Client: The target is a BolA family transcriptional regulator, with this sequence: MTPEQLQALIRRSLPDAEVHAEDLTGTRDHWRLTVISEAFEGERLVAQHRMINEALAAQLKDNTIHALSLKTYTPARWAEAN

The starting antibody Fv, numbered sequentially along each chain, is: VH: QVQLQESGPGLVKPSETLSLTCTVSGGSSSISDYFWGWIRQPPGKGLEWIGSILLMINTDYNPSLKSRVTISVDTSKNQFSLKMNSMTAADTAVYYCARLRDRDDYSSSRRYDLTWDYWGQGTLVTVSS VL: QSALTQPPSVSGAPGQRVAISCTGSSAYIGARNHVHWYQQLPRTAPKLLIYGTNKRPSGVPDRFSGSQSGTSASLVITGLQPEDEADYFCQSNSDSLIETVFGTGTKVTVL

Predicted complex (target, then binder):
């Protein structure tokens, strides 16, 4: 699994998504993801995280992704945090 | 109403691993609709967030503790657990499990109201030297 | 090294007003970060007292109120009662959203 593959999978559901992926262990199965998308506008945080878990459901089910630390932002929230 | 109950040993030897379990009960609460987590309080001191878990797989940990903390879920028992390695006397505290709730005001990208709305009664863990 | 700082203690007589401050950097208290408050009675778990800066959960008396301005938040107790003697903690989340930060805590003493 690569950062580019993670972004492509997420963009199938969230076409505007910007994805920052950090490999936590060097084994390409423990990821820290930061996802920025307008699709999160007006959504509760649990719903935002559920959107990403659904986008990666196959990889989570087959253990291609073994562990996930997820942060979600709207573009406005992200711009002000950085 | 949601109820949380901590269980596990009250005494741990230095360098050993703490293992605590939180049992969630009280009707129809869906574990997947909330974050769950662990918070500790050394005697006479303040509250320290240890970590959180959402949807059984999305974890986040206090950076000062993350190298030695794991939070996991057992959906068949409606439980989540804390494992903390390499315990020292500084880890002596009351350990709480709790629910982190995403409150109702989410119409804006500008605000988050994440609150700890249900707490267990706490369990004292002593690390004896 | 706490990101949210509170006075260690405040005191007041019954019927009086006390205020508890909570200060931090703009990463923790600002336009993006509401402050929440917890009451902890002796030997009990914390209880949510104020959320979203100034909102009271059901069952919390209206003598408890909150406000926020700049990088500071305040909890005010009016008409102080003996049962209000407790520790009070502010809480926010970091800009990373799910990281929780608690304030240093304030002991309220009723004289």
């Amino acid at each position: 699994m690569t950062p580019e593959q993670l972004q492509a999978l997420i963009r199938r559901s969230l076409p505007d998504a910007e994805v920052h992926a950090e490999d936590l262990t060097g084994t390409r199965d423990h990821w820290r993801l930061t996802v920025i998308s307008e699709a999160f506008e007006g959504e509760r945080l649990v719903a935002q995280h559920r959107m990403i878990n659904e986008a990666l459901a196959a990889q989570l089910k087959d253990n291609t992704i073994h562990a996930l630390s997820l942060k979600t932002y709207t573009p406005a929230r992200w711009a002000e945090a950085n | 109403q949601v109820q949380l109950q901590e269980s596990g040993p009250g005494l741990v030897k230095p360098s050993e691993t703490l293992s605590l379990t939180c049992t969630v009960s009280g009707g129809s609460s869906s574990i997947s609709d909330y974050f769950w987590g662990w918070i500790r309080q050394p005697p006479g001191k303040g509250l320290e967030w240890i970590g959180s878990i959402l949807l059984m797989i999305n974890t986040d940990y206090n950076p000062s503790l993350k190298s030695r903390v794991t939070i996991s879920v057992d959906t068949s028992k409606n439980q989540f657990s804390l494992k903390m390695n390499s315990m020292t006397a500084a880890d002596t505290a009351v350990y709480y499990c709790a629910r982190l709730r995403d409150r109702d005001d989410y119409s804006s990208s500008r605000r988050y109201d994440l609150t700890w709305d249900y707490w267990g009664q706490g369990t004292l863990v002593t690390v004896s030297s | 090294q706490s990101a949210l700082t509170q006075p260690p203690s405040v005191s007041g007589a019954p019927g009086q007003r006390v205020a508890i401050s909570c200060t931090g950097s703009s990463a923790y208290i600002g336009a993006r970060n509401h402050v929440h408050w917890y009451q902890q009675l002796p030997r009990t778990a914390p209880k949510l007292l104020i959320y979203g800066t100034n909102k009271r959960p059901s069952g919390v008396p209206d003598r408890f109120s909150g406000s926020q301005s700049g990088t500071s938040a305040s909890l005010v107790i009016t008409g102080l009662q003996p049962e209000d003697e407790a520790d009070y903690f502010c809480q926010s989340n970091s800009d990373s959203l799910i990281e929780t930060v608690f304030g240093t805590g304030t002991k309220v003493t009723v004289l």

Consultant: Every structure and binding effect here is computed, so treat each as a plausible estimate and not as a measurement.

Client: With H: and L: marking the antibody's heavy and light chains, and target residues left unprefixed, what does H:L114E in CDR-H3 do?

Consultant: It underperforms the starting design in silico. H:L114 rests against L45, on a target helix, whereas glutamate finds no lasting partner. A charged group is probably a poor match for that nonpolar surface.

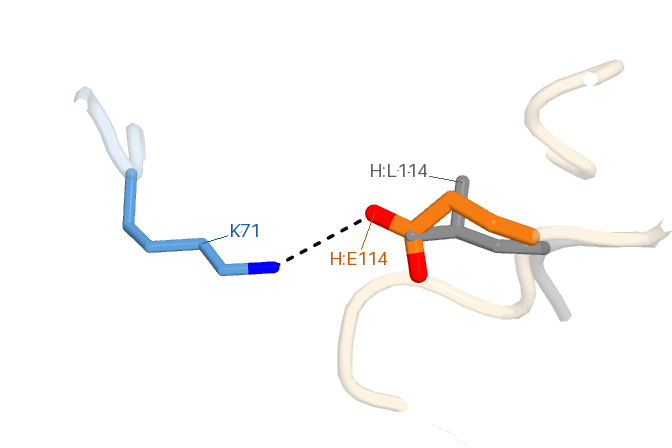
H:L114E near target K71, with the old binder overlaid on the new pose; the old side chain is gray, the new one orange and the target blue. Only one of the repeated predictions is pictured each time, with dashes for its possible hydrogen bonds; only those that persist from model to model count as bonds in the text.

Client: What about H:S109T, in the same loop?

Consultant: It ties in silico with the incumbent, our best design so far. Serine touches and hydrogen-bonds to T74, while threonine makes a backbone hydrogen bond to R77 instead. The two polar contacts may be worth about the same, and serine stays.

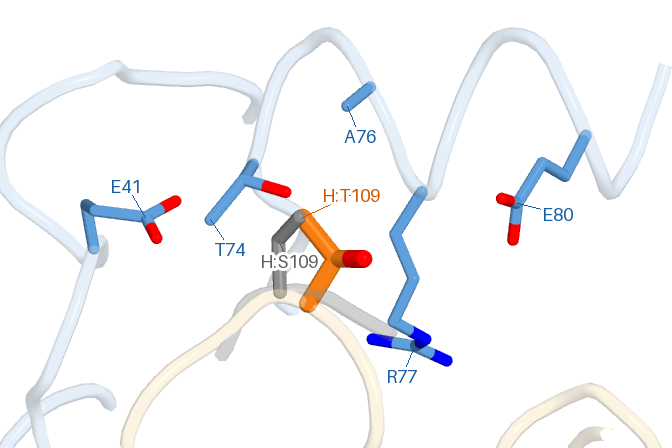
H:S109T with target T74, A76, R77 and E80.

Client: And H:Y106D?

Consultant: The candidate is level with the incumbent in silico. Tyrosine lies against R44, and aspartate has no stable target contact. However, H:D102 gains a salt bridge to R44 and H:D104 packs against it, so neighbors may compensate. The swap is not kept.

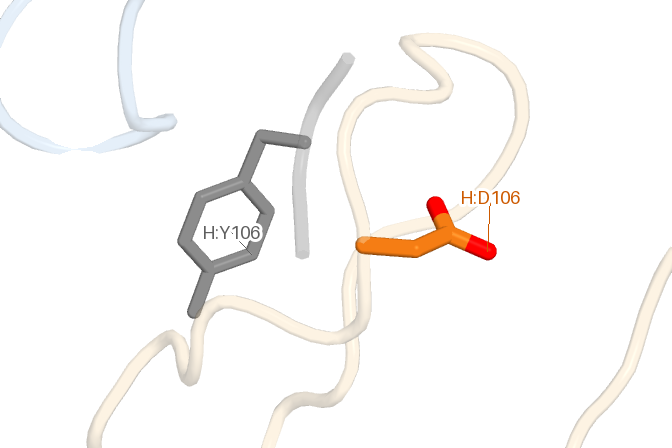
H:Y106D, with the old binder overlaid on the new pose and no target residue close enough to draw.

Client: How does L:S94A in CDR-L3 fare?

Consultant: In silico it makes no real difference. Neither serine nor alanine engages the target steadily, so removing the hydroxyl seems to cost little. H:R110 picks up a backbone hydrogen bond to R77, but the incumbent stands.

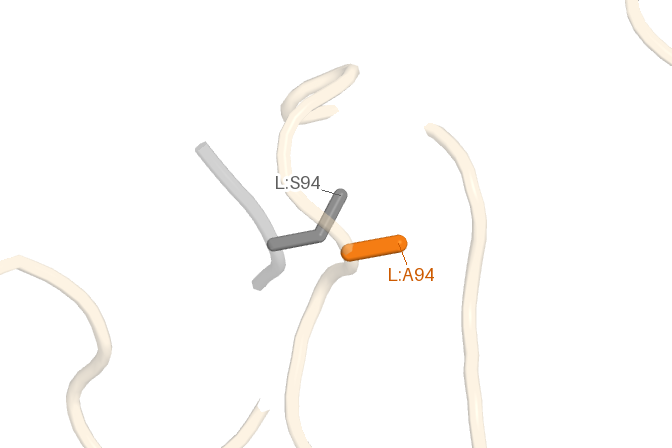
L:S94A, with no target residue close enough to draw.

Client: What happens with H:I57L in CDR-H2?

Consultant: That swap underperforms in silico. Both isomers pack against L60, and leucine even adds a hydrogen bond between its backbone and that of L68. Farther away, L:D95 loses its backbone bond to Y73, and the K71 contact passes from L:S96 to L:L97. The different branching may shift how the antibody sits, though the contacts give no clear cause.

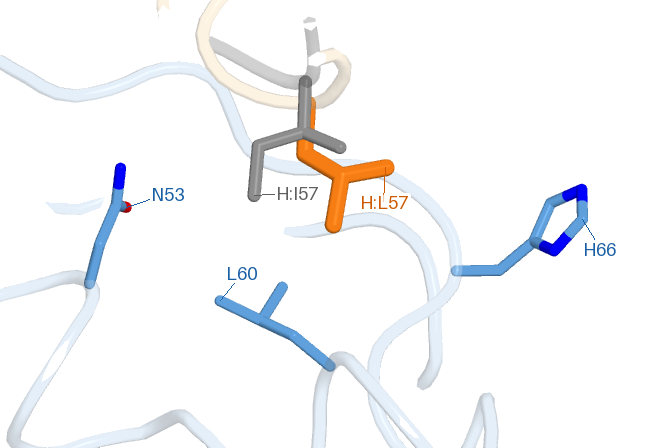
H:I57L with target N53, L60 and H66.

Client: Suppose we make H:R110Y in CDR-H3.

Consultant: It matches the incumbent in silico. Arginine only grazes R77 and E80. Tyrosine makes a backbone hydrogen bond to R77, but H:Y112 stops packing against that residue. This looks like an even trade, and arginine remains.

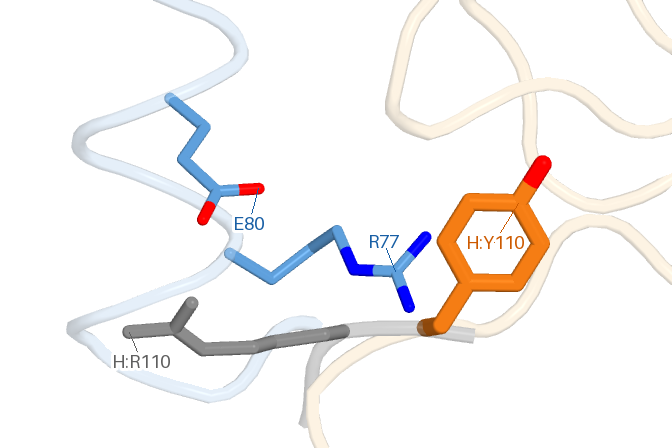
H:R110Y with target R77 and E80.

Client: What does H:Y106E give?

Consultant: A draw in silico, so tyrosine stays. Like aspartate, glutamate gives up the R44 packing and finds no steady replacement, while H:D102 gains a backbone hydrogen bond to R44. Together, the two swaps suggest that this ring is dispensable in the starting design.

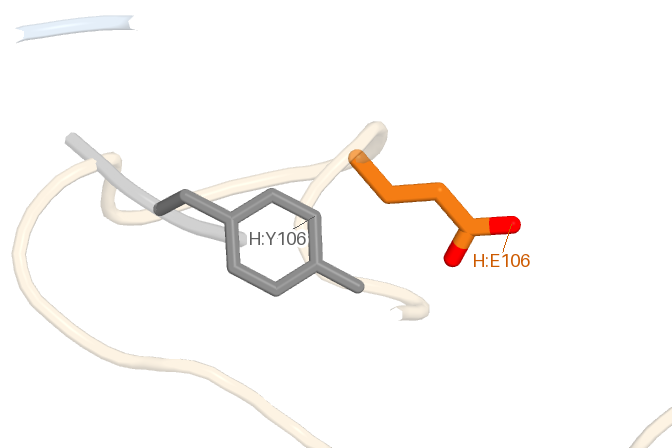
H:Y106E, with the old binder overlaid on the new pose and no target residue close enough to draw.

Client: How about L:R32L in CDR-L1?

Consultant: This candidate outperforms in silico and becomes the incumbent. Arginine packs against E80 alone, whereas leucine lies across R77, E80 and A81 on the target's C-terminal helix. Alanine and the carbon stems of charged residues can form a nonpolar patch, which plausibly suits leucine, and a positive charge near R77 is removed. L:D95 also trades its backbone bond to Y73 for a side-chain one and gains a backbone bond to R77.

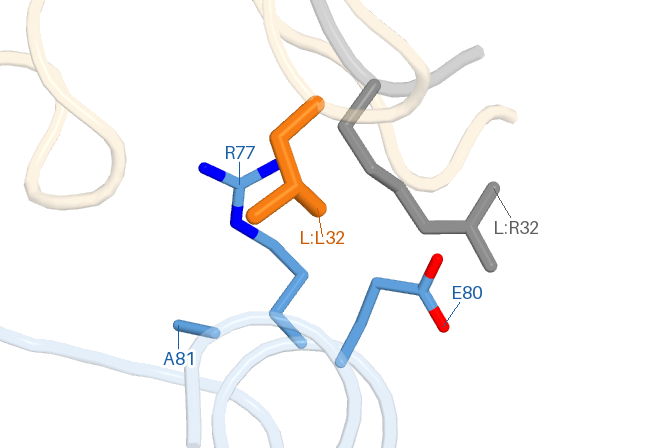
L:R32L with target R77, E80 and A81.

Client: On that background, what does H:L114F do?

Consultant: It underperforms in silico by a wide margin. Phenylalanine still touches L45, as leucine does, but L:L32 and L:D95 both lose their contacts with R77. The ring may be too bulky and displace the light chain. Taken with glutamate, this suggests the position needs both nonpolar character and the right size.

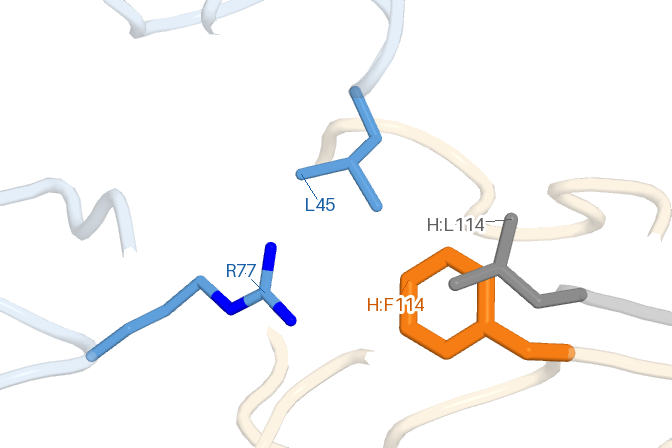
H:L114F with target L45 and R77.

Client: And L:D95F in CDR-L3?

Consultant: In silico, it underperforms. Aspartate hydrogen-bonds to Y73, packs against Y73 and A81, and makes a backbone bond to R77. Phenylalanine touches only E80 and A81, while L:L32 loses A81. The ring apparently cannot replace the polar bonds and may compete with that leucine for space.

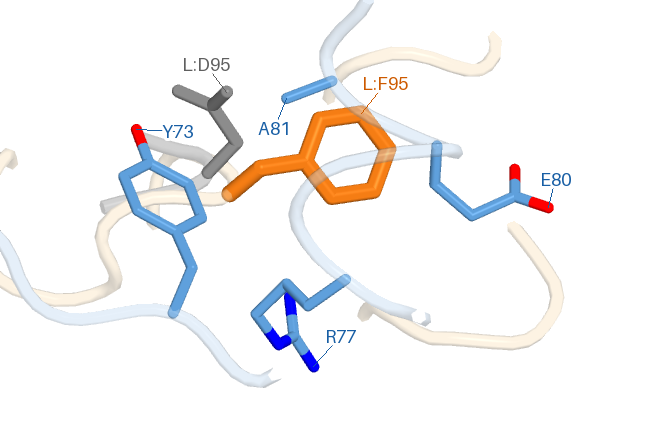
L:D95F with target Y73, R77, E80 and A81.

Client: Where does H:Y112N in CDR-H3 land?

Consultant: It underperforms the incumbent in silico. Tyrosine hydrogen-bonds to Q48 and packs against R77, while asparagine just touches L45. L:D95 also loses its bonds to Y73 and R77. Asparagine is polar too, but it probably lacks the reach and flat surface to span two target helices.

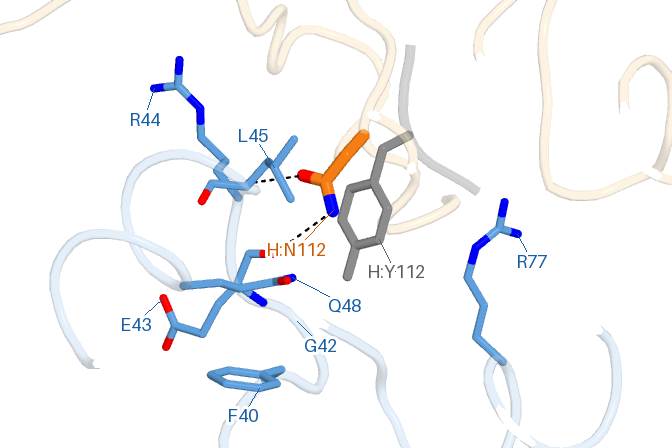
H:Y112N with target L45, Q48, R77 and the neighboring loop.

Client: What if the side chain is removed, as in L:D95G?

Consultant: The candidate underperforms in silico. Glycine makes only a backbone hydrogen bond to Y73, giving up aspartate's packing and its link to R77. Since glycine cannot crowd anything, aspartate seems to contribute something of its own, through contacts or by holding the loop's shape.

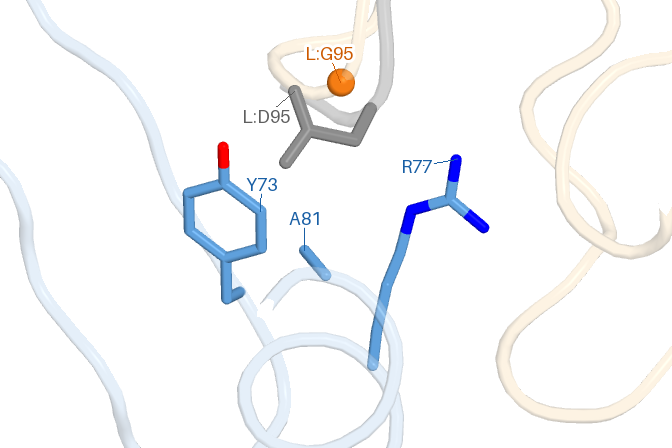
L:D95G with target Y73, R77 and A81.

Client: How does L:E99D, farther along CDR-L3, compare?

Consultant: It underperforms in silico. Both acids merely brush K71, and H:D60 actually gains a salt bridge to that lysine. The contacts leave this result unexplained.

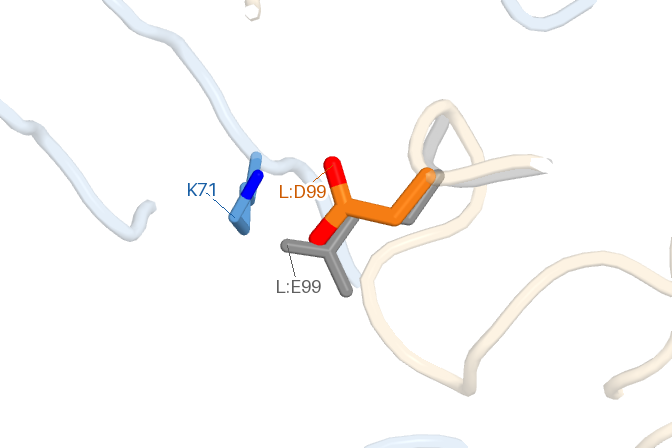
L:E99D with target K71.

Client: What comes of H:D102N in CDR-H3?

Consultant: In silico it underperforms heavily. Aspartate packs against R44 and L45 and hydrogen-bonds to the backbone of L45 and V46. Asparagine loses those bonds and hardly reaches R44 or L45. These residues sit at the start of a helix, where exposed backbone NH groups favor a negative acceptor. Because the two side chains are so alike in shape, the carboxylate is probably what matters.

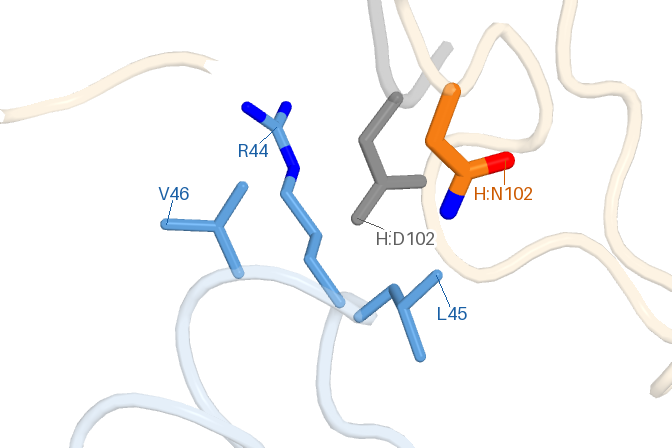
H:D102N with target R44, L45 and V46.

Client: And reversing a charge with L:D95K?

Consultant: That underperforms in silico by a long way. Lysine retains the backbone bond to R77 and the packing against A81, but loses Y73. All three replacements lack aspartate's side-chain bond to Y73, and lysine may pay extra for bringing positive charge near R77.

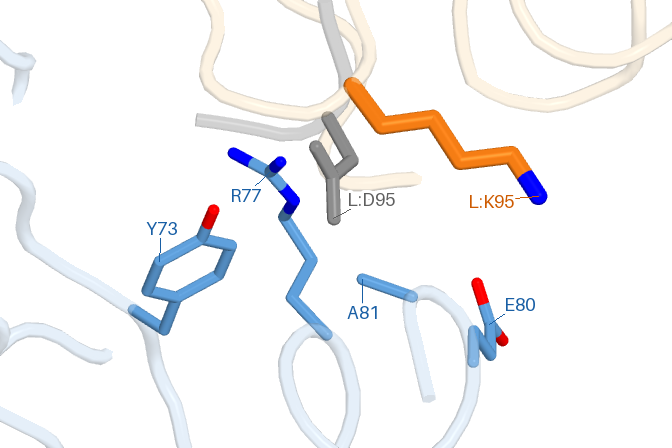
L:D95K with target Y73, R77, E80 and A81.

Client: What does H:D104Y in CDR-H3 do?

Consultant: It outperforms in silico, so it joins L:R32L in the incumbent. Aspartate lies against R44, whereas tyrosine settles on G42 and H:Y112 gains contact with R44. Glycine leaves the target's backbone exposed, which may offer a good seat for a flat ring. Removing an acid near E41 and E43 could also help.

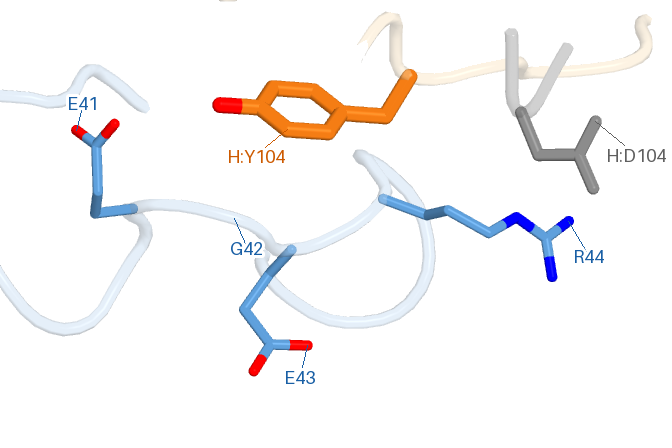
H:D104Y with target E41, G42, E43 and R44, the old binder overlaid on the new pose.

Client: From there, how does L:S96E in CDR-L3 fare?

Consultant: It sharply underperforms in silico. Serine packs against K71 and Y73 and makes a backbone hydrogen bond to Y73. Glutamate keeps only the K71 packing, with no salt bridge despite the opposite charges. H:R110 does gain a salt bridge to E80, but L:A31 loses E80 and H:Y112 loses R44. The longer side chain may keep the loop from lying close to the target's strand.

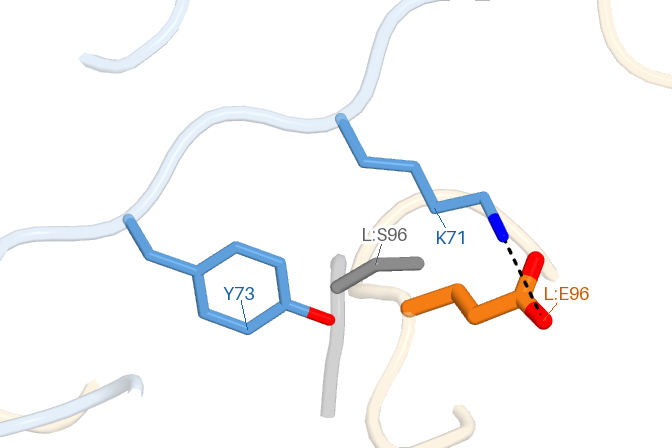
L:S96E with target K71 and Y73.

Client: And L:S96G?

Consultant: This swap outperforms in silico and is carried forward. Glycine gives up serine's packing but preserves the backbone bond to Y73, and L:I98 gains contact with the target's R32. Some packing elsewhere disappears, including that of L:L32 on R77. Considering glutamate as well, I infer that a close backbone approach matters more here than side-chain contact.

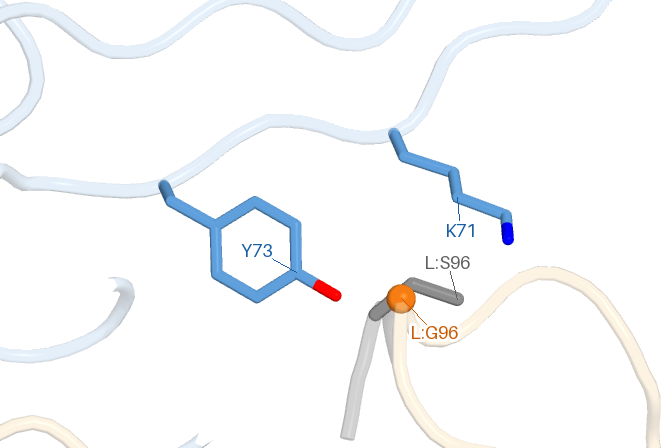
L:S96G with target K71 and Y73.

Client: Which design is best overall?

Consultant: The one carrying H:D104Y/L:R32L/L:S96G. It far outperforms the starting design in silico, and its interface is predicted with confidence. Its sequence is: VH: QVQLQESGPGLVKPSETLSLTCTVSGGSSSISDYFWGWIRQPPGKGLEWIGSILLMINTDYNPSLKSRVTISVDTSKNQFSLKMNSMTAADTAVYYCARLRDRYDYSSSRRYDLTWDYWGQGTLVTVSS VL: QSALTQPPSVSGAPGQRVAISCTGSSAYIGALNHVHWYQQLPRTAPKLLIYGTNKRPSGVPDRFSGSQSGTSASLVITGLQPEDEADYFCQSNSDGLIETVFGTGTKVTVL

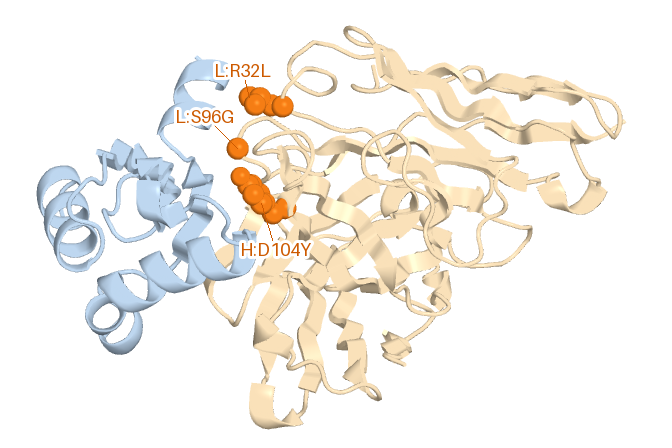
The final complex, with the target pale blue, the binder pale orange and the side chains that differ from the start as orange spheres.

Client: So what does this target want from a binder?

Consultant: The predictions favor a close fit around the helix beginning at L45. That means a carboxylate at H:102 for the exposed backbone, leucine at H:114 against L45, and tyrosine at H:112 reaching Q48 and R77. Beside that helix, they favor tyrosine at H:104 over G42, and in CDR-H2 they prefer isoleucine to leucine at H:57, against L60.

On the light chain, they favor leucine at L:32 against E80 and A81, and glycine at L:96 with its backbone bonded to Y73. Aspartate at L:95 beats every alternative tried, although it has no steady target contact in the final model. Glutamate is preferred at L:99, for unclear reasons.

The modelled interface also rests on positions that no candidate varies. H:F35 and H:L54 cover V46 and H49, H:D33 pairs with R50, H:D60 pairs with R32, and H:T59 bonds backbone to backbone with L68. H:106, H:109, H:110 and L:94 tolerate the swaps tried on the starting design.

For predicted binding, the main things to avoid are neutralizing H:D102, putting an acid or a ring at H:114, shortening H:Y112, placing lysine at L:95 and crowding L:96 with glutamate.